# Interface edits in a minibinder against an Oceanicaulis response regulator

The target was a response regulator from unclassified Oceanicaulis, possibly a single domain of it.

Target sequence: MTQSILFVEDDATDRMFLKLSLDDSNLDVEASYCEDGVQALEYLRSHEPPDLIVTDLSMPGMDGVELTQTLKSDESYCGIPVLMLSTSNNRSDVRRFYGKAGNAYIRKPDSPDGYQMVLSEISRFWFSVAESGA

Starting binder sequence: MKLEELFAPGELEKIRDFVMKRVLKEVPEEKRNISKEELKELVKSPEYKDLFLYKYKRIVNFLIQFRVKKKLSQ

Predicted starting complex, target first:
Amino acid sequence: MTQSILFVEDDATDRMFLKLSLDDSNLDVEASYCEDGVQALEYLRSHEPPDLIVTDLSMPGMDGVELTQTLKSDESYCGIPVLMLSTSNNRSDVRRFYGKAGNAYIRKPDSPDGYQMVLSEISRFWFSVAESGA
Amino acid sequence: MKLEELFAPGELEKIRDFVMKRVLKEVPEEKRNISKEELKELVKSPEYKDLFLYKYKRIVNFLIQFRVKKKLSQ
């Protein structure tokens, strides 16, 4: 069964890196892309819920922590794992995310091998190992 | 392996143009109404040169690594 991931990423370069890396992978994943938290919420109301949500931290309007809080407070979406993929390793940002029931905070890679590793590991864990409410 | 061999003719210029537009988004909104030639000078200025180079190298280096990896797997 093909698993689905919603990526929420406002930077066109980072979206390109995700798309290239996922297309080159052997992962059986359907990916969708939103540019900010508001767009992500609109997407969720008009589509079947994804199996996993991966969000950036710094986005205009609703940032990734605010998005996480909103999703985890909504009975329709609170079971979907929400992962952060961010260049920030600031301990305050990490703690803030987990404090809103975020499921994993991941440092954004800067190479194709790094993206392949992250995509492979999150897919293996959340689609094969972890039990989720998605 | 040469840089020219990994990129189509004109592709690096298109990447440069893309990055200039990304740098322009970091300029205060009231100062963004400038010509392409003015933007070319802006990204060479001390204020924006390092930001431009960082964004440009980030894309080019990623594509180099990606395309080299893809060729080696063929």

All structures and changes in binding were predicted by computer, not measured.

## The helix 3 face and nearby helix 1

The first variant, F66V, came out far behind the starting design in the prediction. In binder helix 3, Phe66 had rested against target Leu20, Asp24 and Pro112, whereas with valine the binder could not be placed reliably. The short, branched side chain probably could not span that surface.

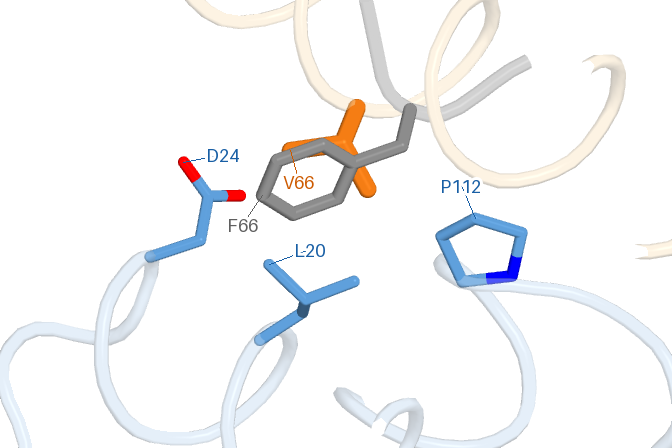
F66V beside target Leu20, Asp24 and Pro112, with the old side chain in gray, the new one in orange and target residues in blue. Here and below, any dashes link polar atoms that lie close in one sampled model; the discussion ignores those that don't recur across predictions.

F18Y/R22H/K69Y produced a large predicted loss. Binder Phe18, in helix 1, had touched target Ala12, while binder Arg22 and Lys69 had formed salt bridges with target Asp11 and Asp113, respectively. No dependable complex emerged. Removing positive charge opposite acidic residues may have contributed, but the edits were not separated.

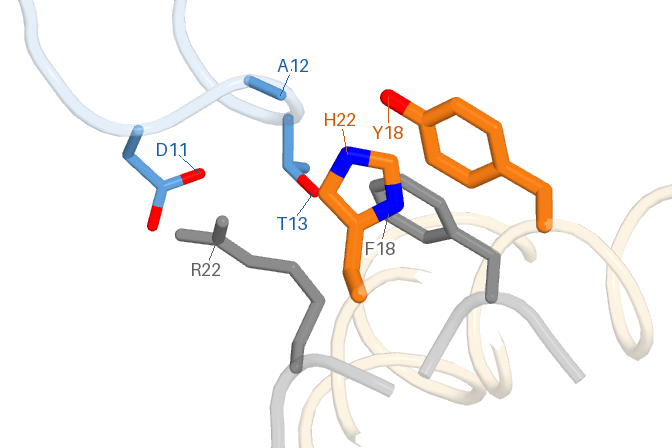
F18Y and R22H near target Asp11, Ala12 and Thr13.

R58K/Q65H/K69R was inferior to the starting design by the score. Binder Lys58 kept arginine's contact with target Phe17 and reached Asp110, but lacked the salt bridge to Asp14. Binder His65 added a hydrogen bond to target Gln116. The salt bridge from binder position 69 moved from target Asp113 to Asp24, which lost its pairing with binder Lys70. Conserving charge thus did not conserve partners.

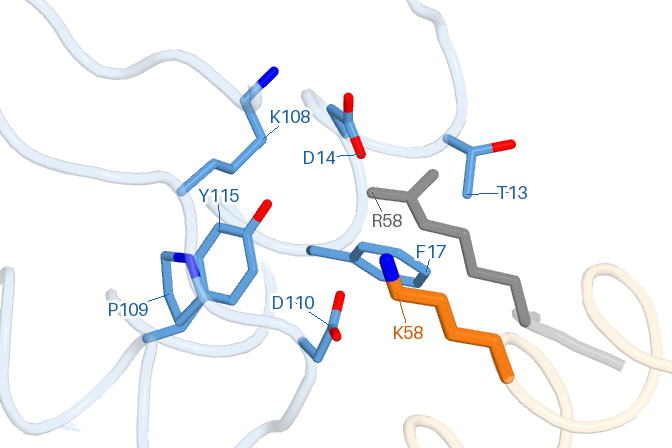
R58K with target residues including Asp14, Phe17 and Asp110.

With F62N, the design was expected to be a much weaker binder. Binder Phe62 had sat among target Phe17, Ser111, Pro112 and Tyr115, and asparagine left the binding mode unresolved. A small polar amide was probably a poor substitute for a ring in this largely nonpolar site.

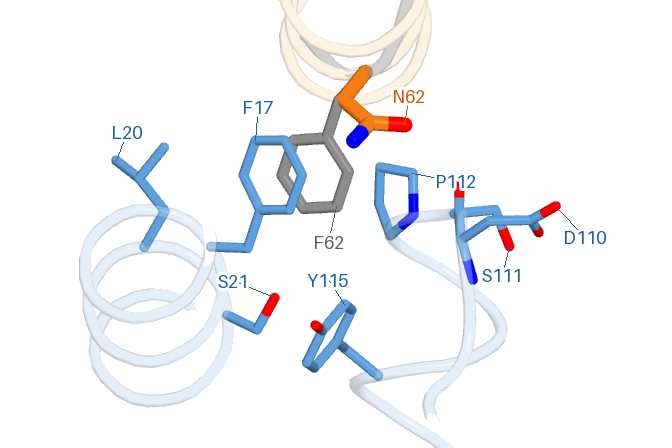
F62N laid onto the earlier design's pose, near target Phe17, Ser111, Pro112 and Tyr115.

R22Q/F62M/Q65L came out behind in the prediction. Binder Met62 retained the ring's target partners, and binder Leu65 still lay against target Pro112. Binder Gln22 gave up the salt bridge to target Asp11, which paired with binder Lys55 instead, and target Asp24 lost contact with binder Phe66 and Lys70. No single edit could be blamed.

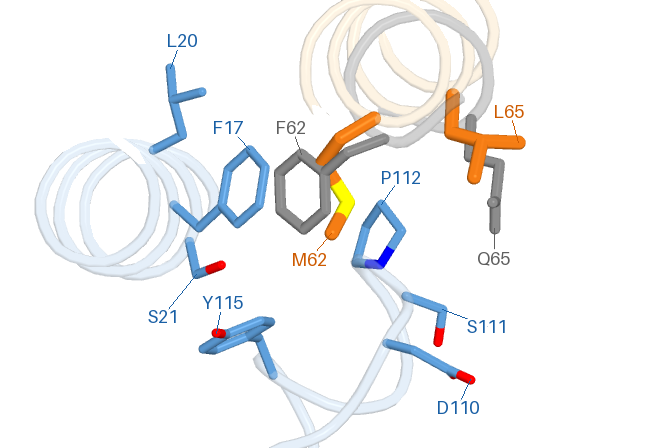
F62M and Q65L alongside target Phe17, Pro112 and Tyr115.

The single edit K69H gave a predicted loss. Binder Lys69 had paired with target Asp113, which histidine only grazed. Being shorter and mostly uncharged at neutral pH, histidine presumably could not replace that attraction.

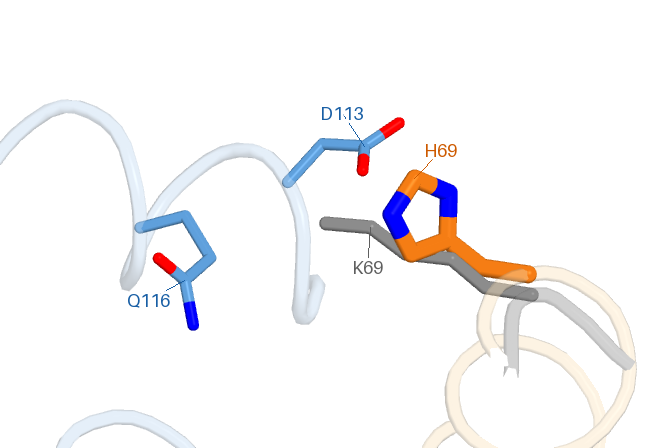
K69H opposite target Asp113 and Gln116.

F18I/F62M/Q65P was far inferior by the score. It replaced the binder rings facing target Ala12 and the Phe17 site, along with the glutamine beside target Pro112, and yielded no trustworthy bound arrangement. Proline lacks the backbone hydrogen needed for helical bonding and may have distorted helix 3, although its effect was not isolated.

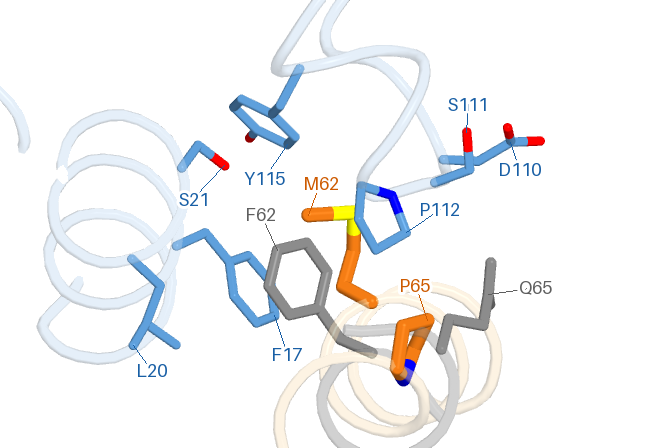
F62M and Q65P near target Phe17, Pro112 and Tyr115.

R22K/I59M/K69M fell behind in the prediction, leaving the starting design as the running best. Binder Lys22 kept the salt bridge to target Asp11 and added a hydrogen bond to Thr13, while binder Met59 covered target Thr13 and Met16 as isoleucine had. Binder Met69 touched target Pro112 instead of pairing with Asp113. That missing salt bridge was a plausible cause, given the K69H result.

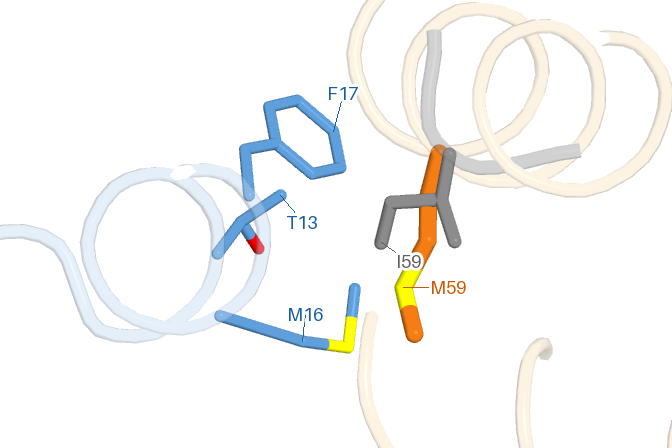
I59M against target Thr13, Met16 and Phe17.

## Helix 1 and the helix 3 residues near target Phe17

K21L brought a predicted gain and became the running best. Neither lysine nor leucine at this helix 1 position made a persistent contact with the target, so the contacts did not explain the result.

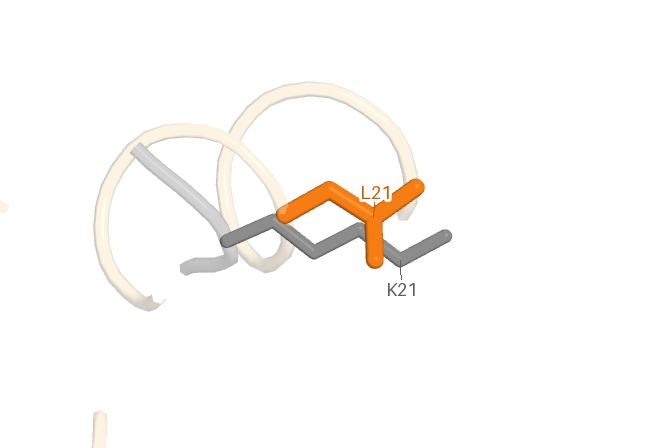
K21L in the binder, with no target residue close enough to be drawn.

Adding F62L to the K21L design caused a large predicted loss. Binder Leu62 still met target Phe17, Ser111 and Tyr115 and gained Asp110, but no longer reached Pro112. The binder shifted, making new helix 1 contacts with target Asp10 and Asp11, while its Arg58, Ile59 and Phe66 parted from target Phe17, Met16 and Asp24, respectively. Hydrophobicity alone appeared insufficient at position 62.

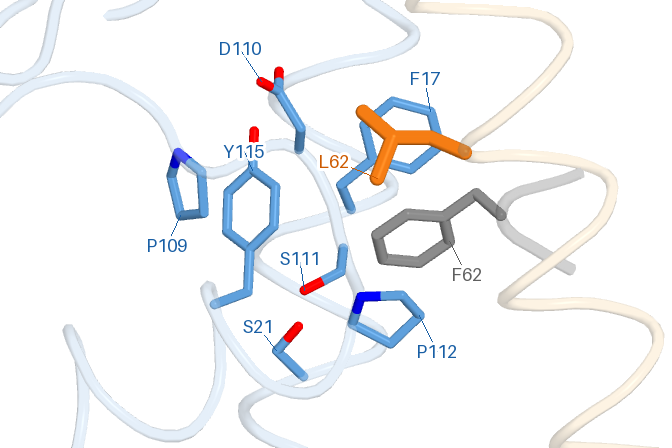
F62L among target Phe17, Asp110, Ser111, Pro112 and Tyr115.

I59V came out ahead in the prediction and was carried forward with K21L. The smaller helix 3 side chain stayed on target Met16 but released Thr13, which binder Phe18 now touched. The salt bridge between binder Arg22 and target Asp11 disappeared. Trimming one carbon may have let the surrounding residues settle more comfortably.

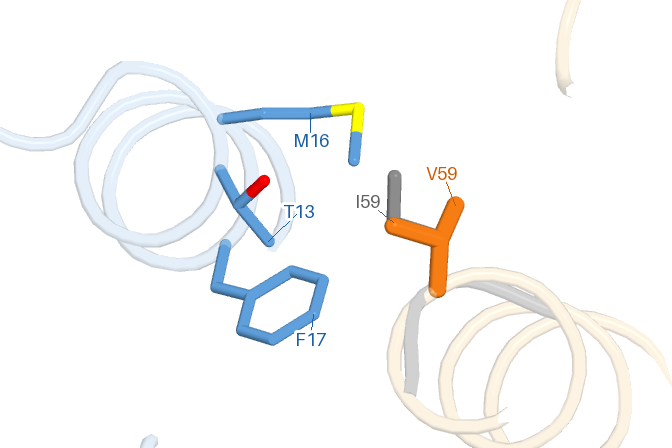
I59V beside target Thr13, Met16 and Phe17.

R22K was inferior to this running best by the score. Binder Arg22 had by then been lying against target Ala12. Lysine restored the salt bridge to target Asp11, but binder Val59 lost its contact with target Met16, suggesting that the ion pair did not repay the lost packing.

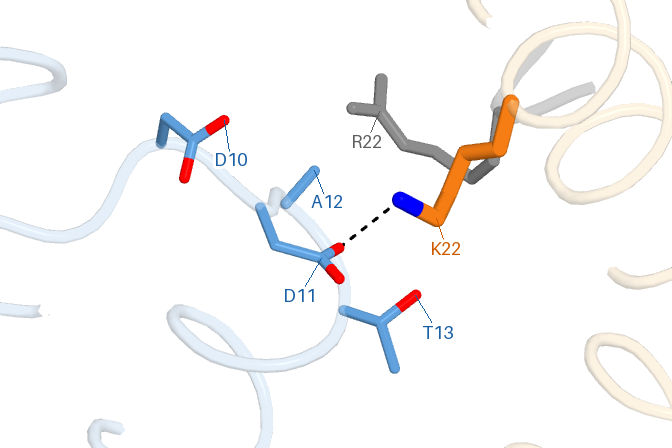
R22K near target Asp10, Asp11, Ala12 and Thr13.

The R22F variant was expected to be a weaker binder than the running best. The new ring covered target Thr13 as well as Ala12, binder Lys55 paired with target Asp11, and binder Val59 reached target Thr13. These added contacts offered no clear reason for the loss.

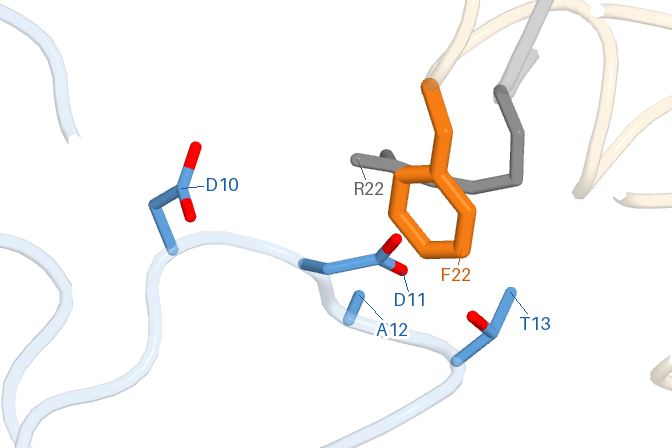
R22F next to target Asp11, Ala12 and Thr13.

## The site around target Pro112 and Tyr115

F62G landed far behind the running best in the prediction. Glycine removed the binder side chain that had linked target Phe17, Ser111, Pro112 and Tyr115, and the binder's placement became uncertain. An unfilled site and a more flexible helix were both plausible costs.

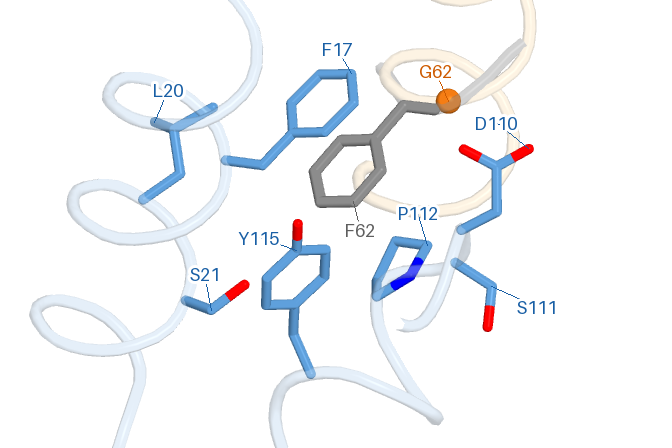
F62G superimposed on the earlier design's pose, with target Phe17, Pro112 and Tyr115.

For F62H, the predicted loss was large. Histidine offered a flat ring to the same target site, yet no reliable complex resulted. Its smaller size and greater polarity suggested that aromatic character alone was not enough either.

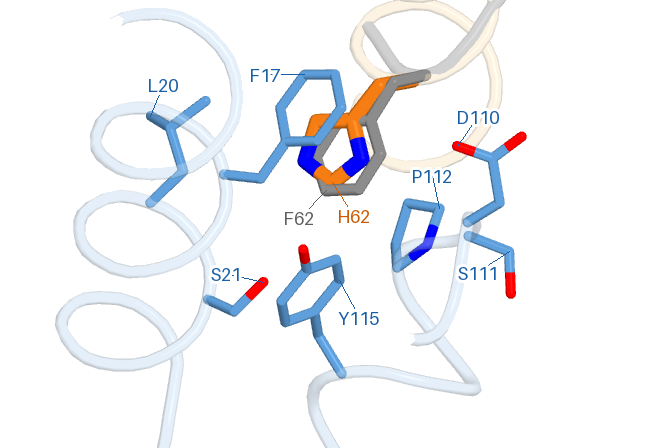
F62H laid onto the earlier design's pose, beside target Phe17, Pro112 and Tyr115.

F62V/Q65D/K69Y was expected to be a much weaker binder. It removed the binder's Phe62 ring, put an acid where binder Gln65 had touched target Pro112, and replaced the lysine that bonded to target Asp113 and Gln116. The bound orientation could not be established. The outcome resembled those of the single edits at position 62, though all three changes could have contributed.

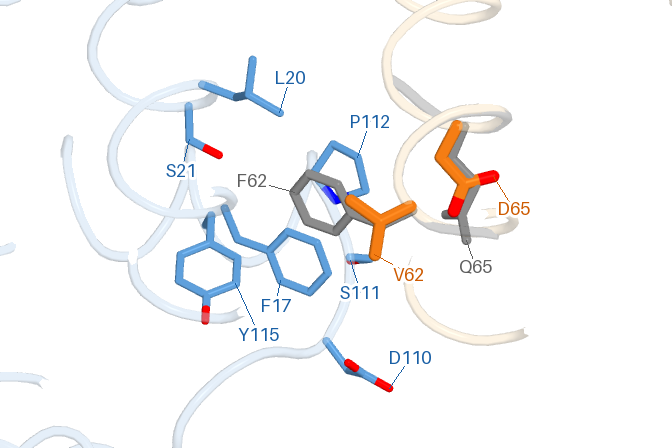
F62V and Q65D on the earlier design's pose, near target Phe17, Pro112 and Tyr115.

## The acidic edges and outlying binder positions

E4S/R16S/R22Q was superior by the score, and all three edits joined the running best. Binder positions 4, in a loop, and 16, in helix 1, had no lasting target contact before or after. Binder Gln22 only brushed target Ala12 and Thr13, where arginine had rested on Ala12, and binder Val59 gained contact with target Thr13. These small changes did not reveal which edit mattered.

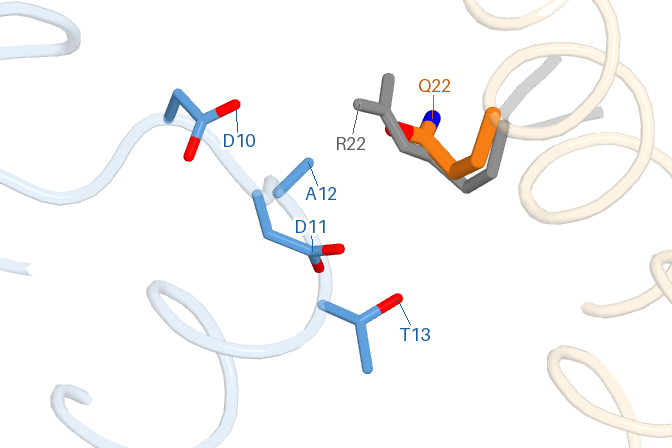
R22Q alongside target Asp10, Asp11, Ala12 and Thr13.

E47K/F66K/K69E came out behind in the prediction and was not kept. Binder loop position 47 made no sustained target contact in either form. Binder Lys66 still lay against target Leu20 and Pro112 and formed a salt bridge with Asp24, while binder Lys70 lost its own to that residue. Binder Glu69 exchanged lysine's bonds with target Asp113 and Gln116 for a negative charge near Asp113, a likely source of repulsion.

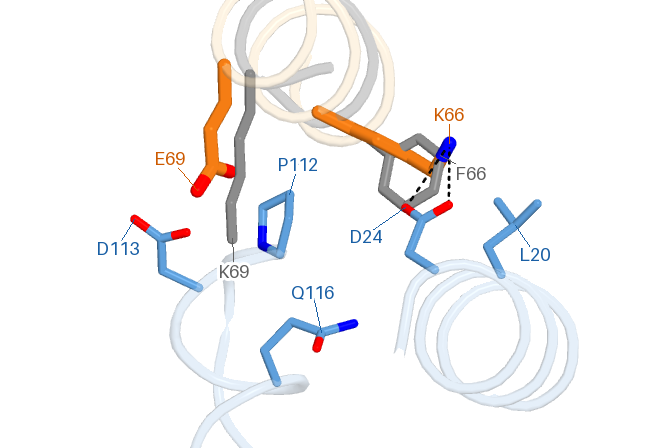
F66K and K69E facing target Leu20, Asp24, Pro112, Asp113 and Gln116.

## The whole interface

The best design overall carried E4S/R16S/K21L/R22Q/I59V and came out far ahead of the start in the prediction, with a confidently modelled interface.

Final binder sequence: MKLSELFAPGELEKISDFVMLQVLKEVPEEKRNISKEELKELVKSPEYKDLFLYKYKRVVNFLIQFRVKKKLSQ

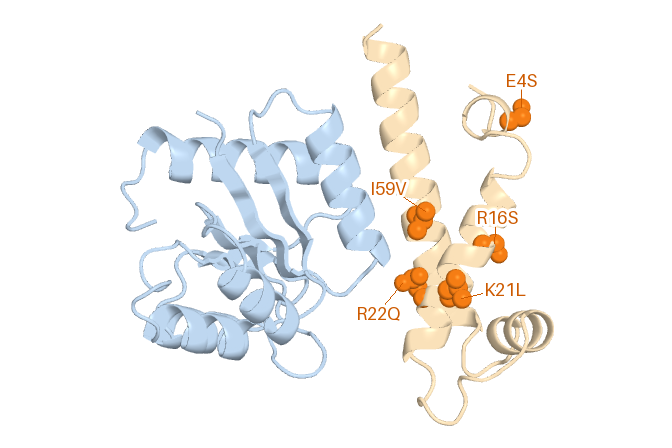
The final complex, with the target in pale blue, the binder in pale orange and side chains that differ from the start as orange spheres.

The predictions favored an interface carried by binder helix 3, with phenylalanine at position 62 against target Phe17, Ser111, Pro112 and Tyr115, and another at position 66 across target Leu20, Asp24 and Pro112. At binder position 59, beside target Thr13 and Met16, they preferred compact valine to isoleucine.

Positive binder side chains framed this nonpolar center. In the final model, binder Arg58 paired with target Asp14 and Asp110, binder Lys69 with target Asp113, and binder Lys70 with target Asp24, although only Lys69 was tested alone. On binder helix 1, the favored design kept Phe18 against target Ala12 and Thr13, carried leucine at position 21, and needed no salt bridge from position 22.

The predictions argued against smaller or polar replacements for either helix 3 phenylalanine, against removing or reversing the charge at binder position 69, and, less directly, against proline in helix 3. Extra contacts around binder position 22 did not by themselves bring a predicted gain.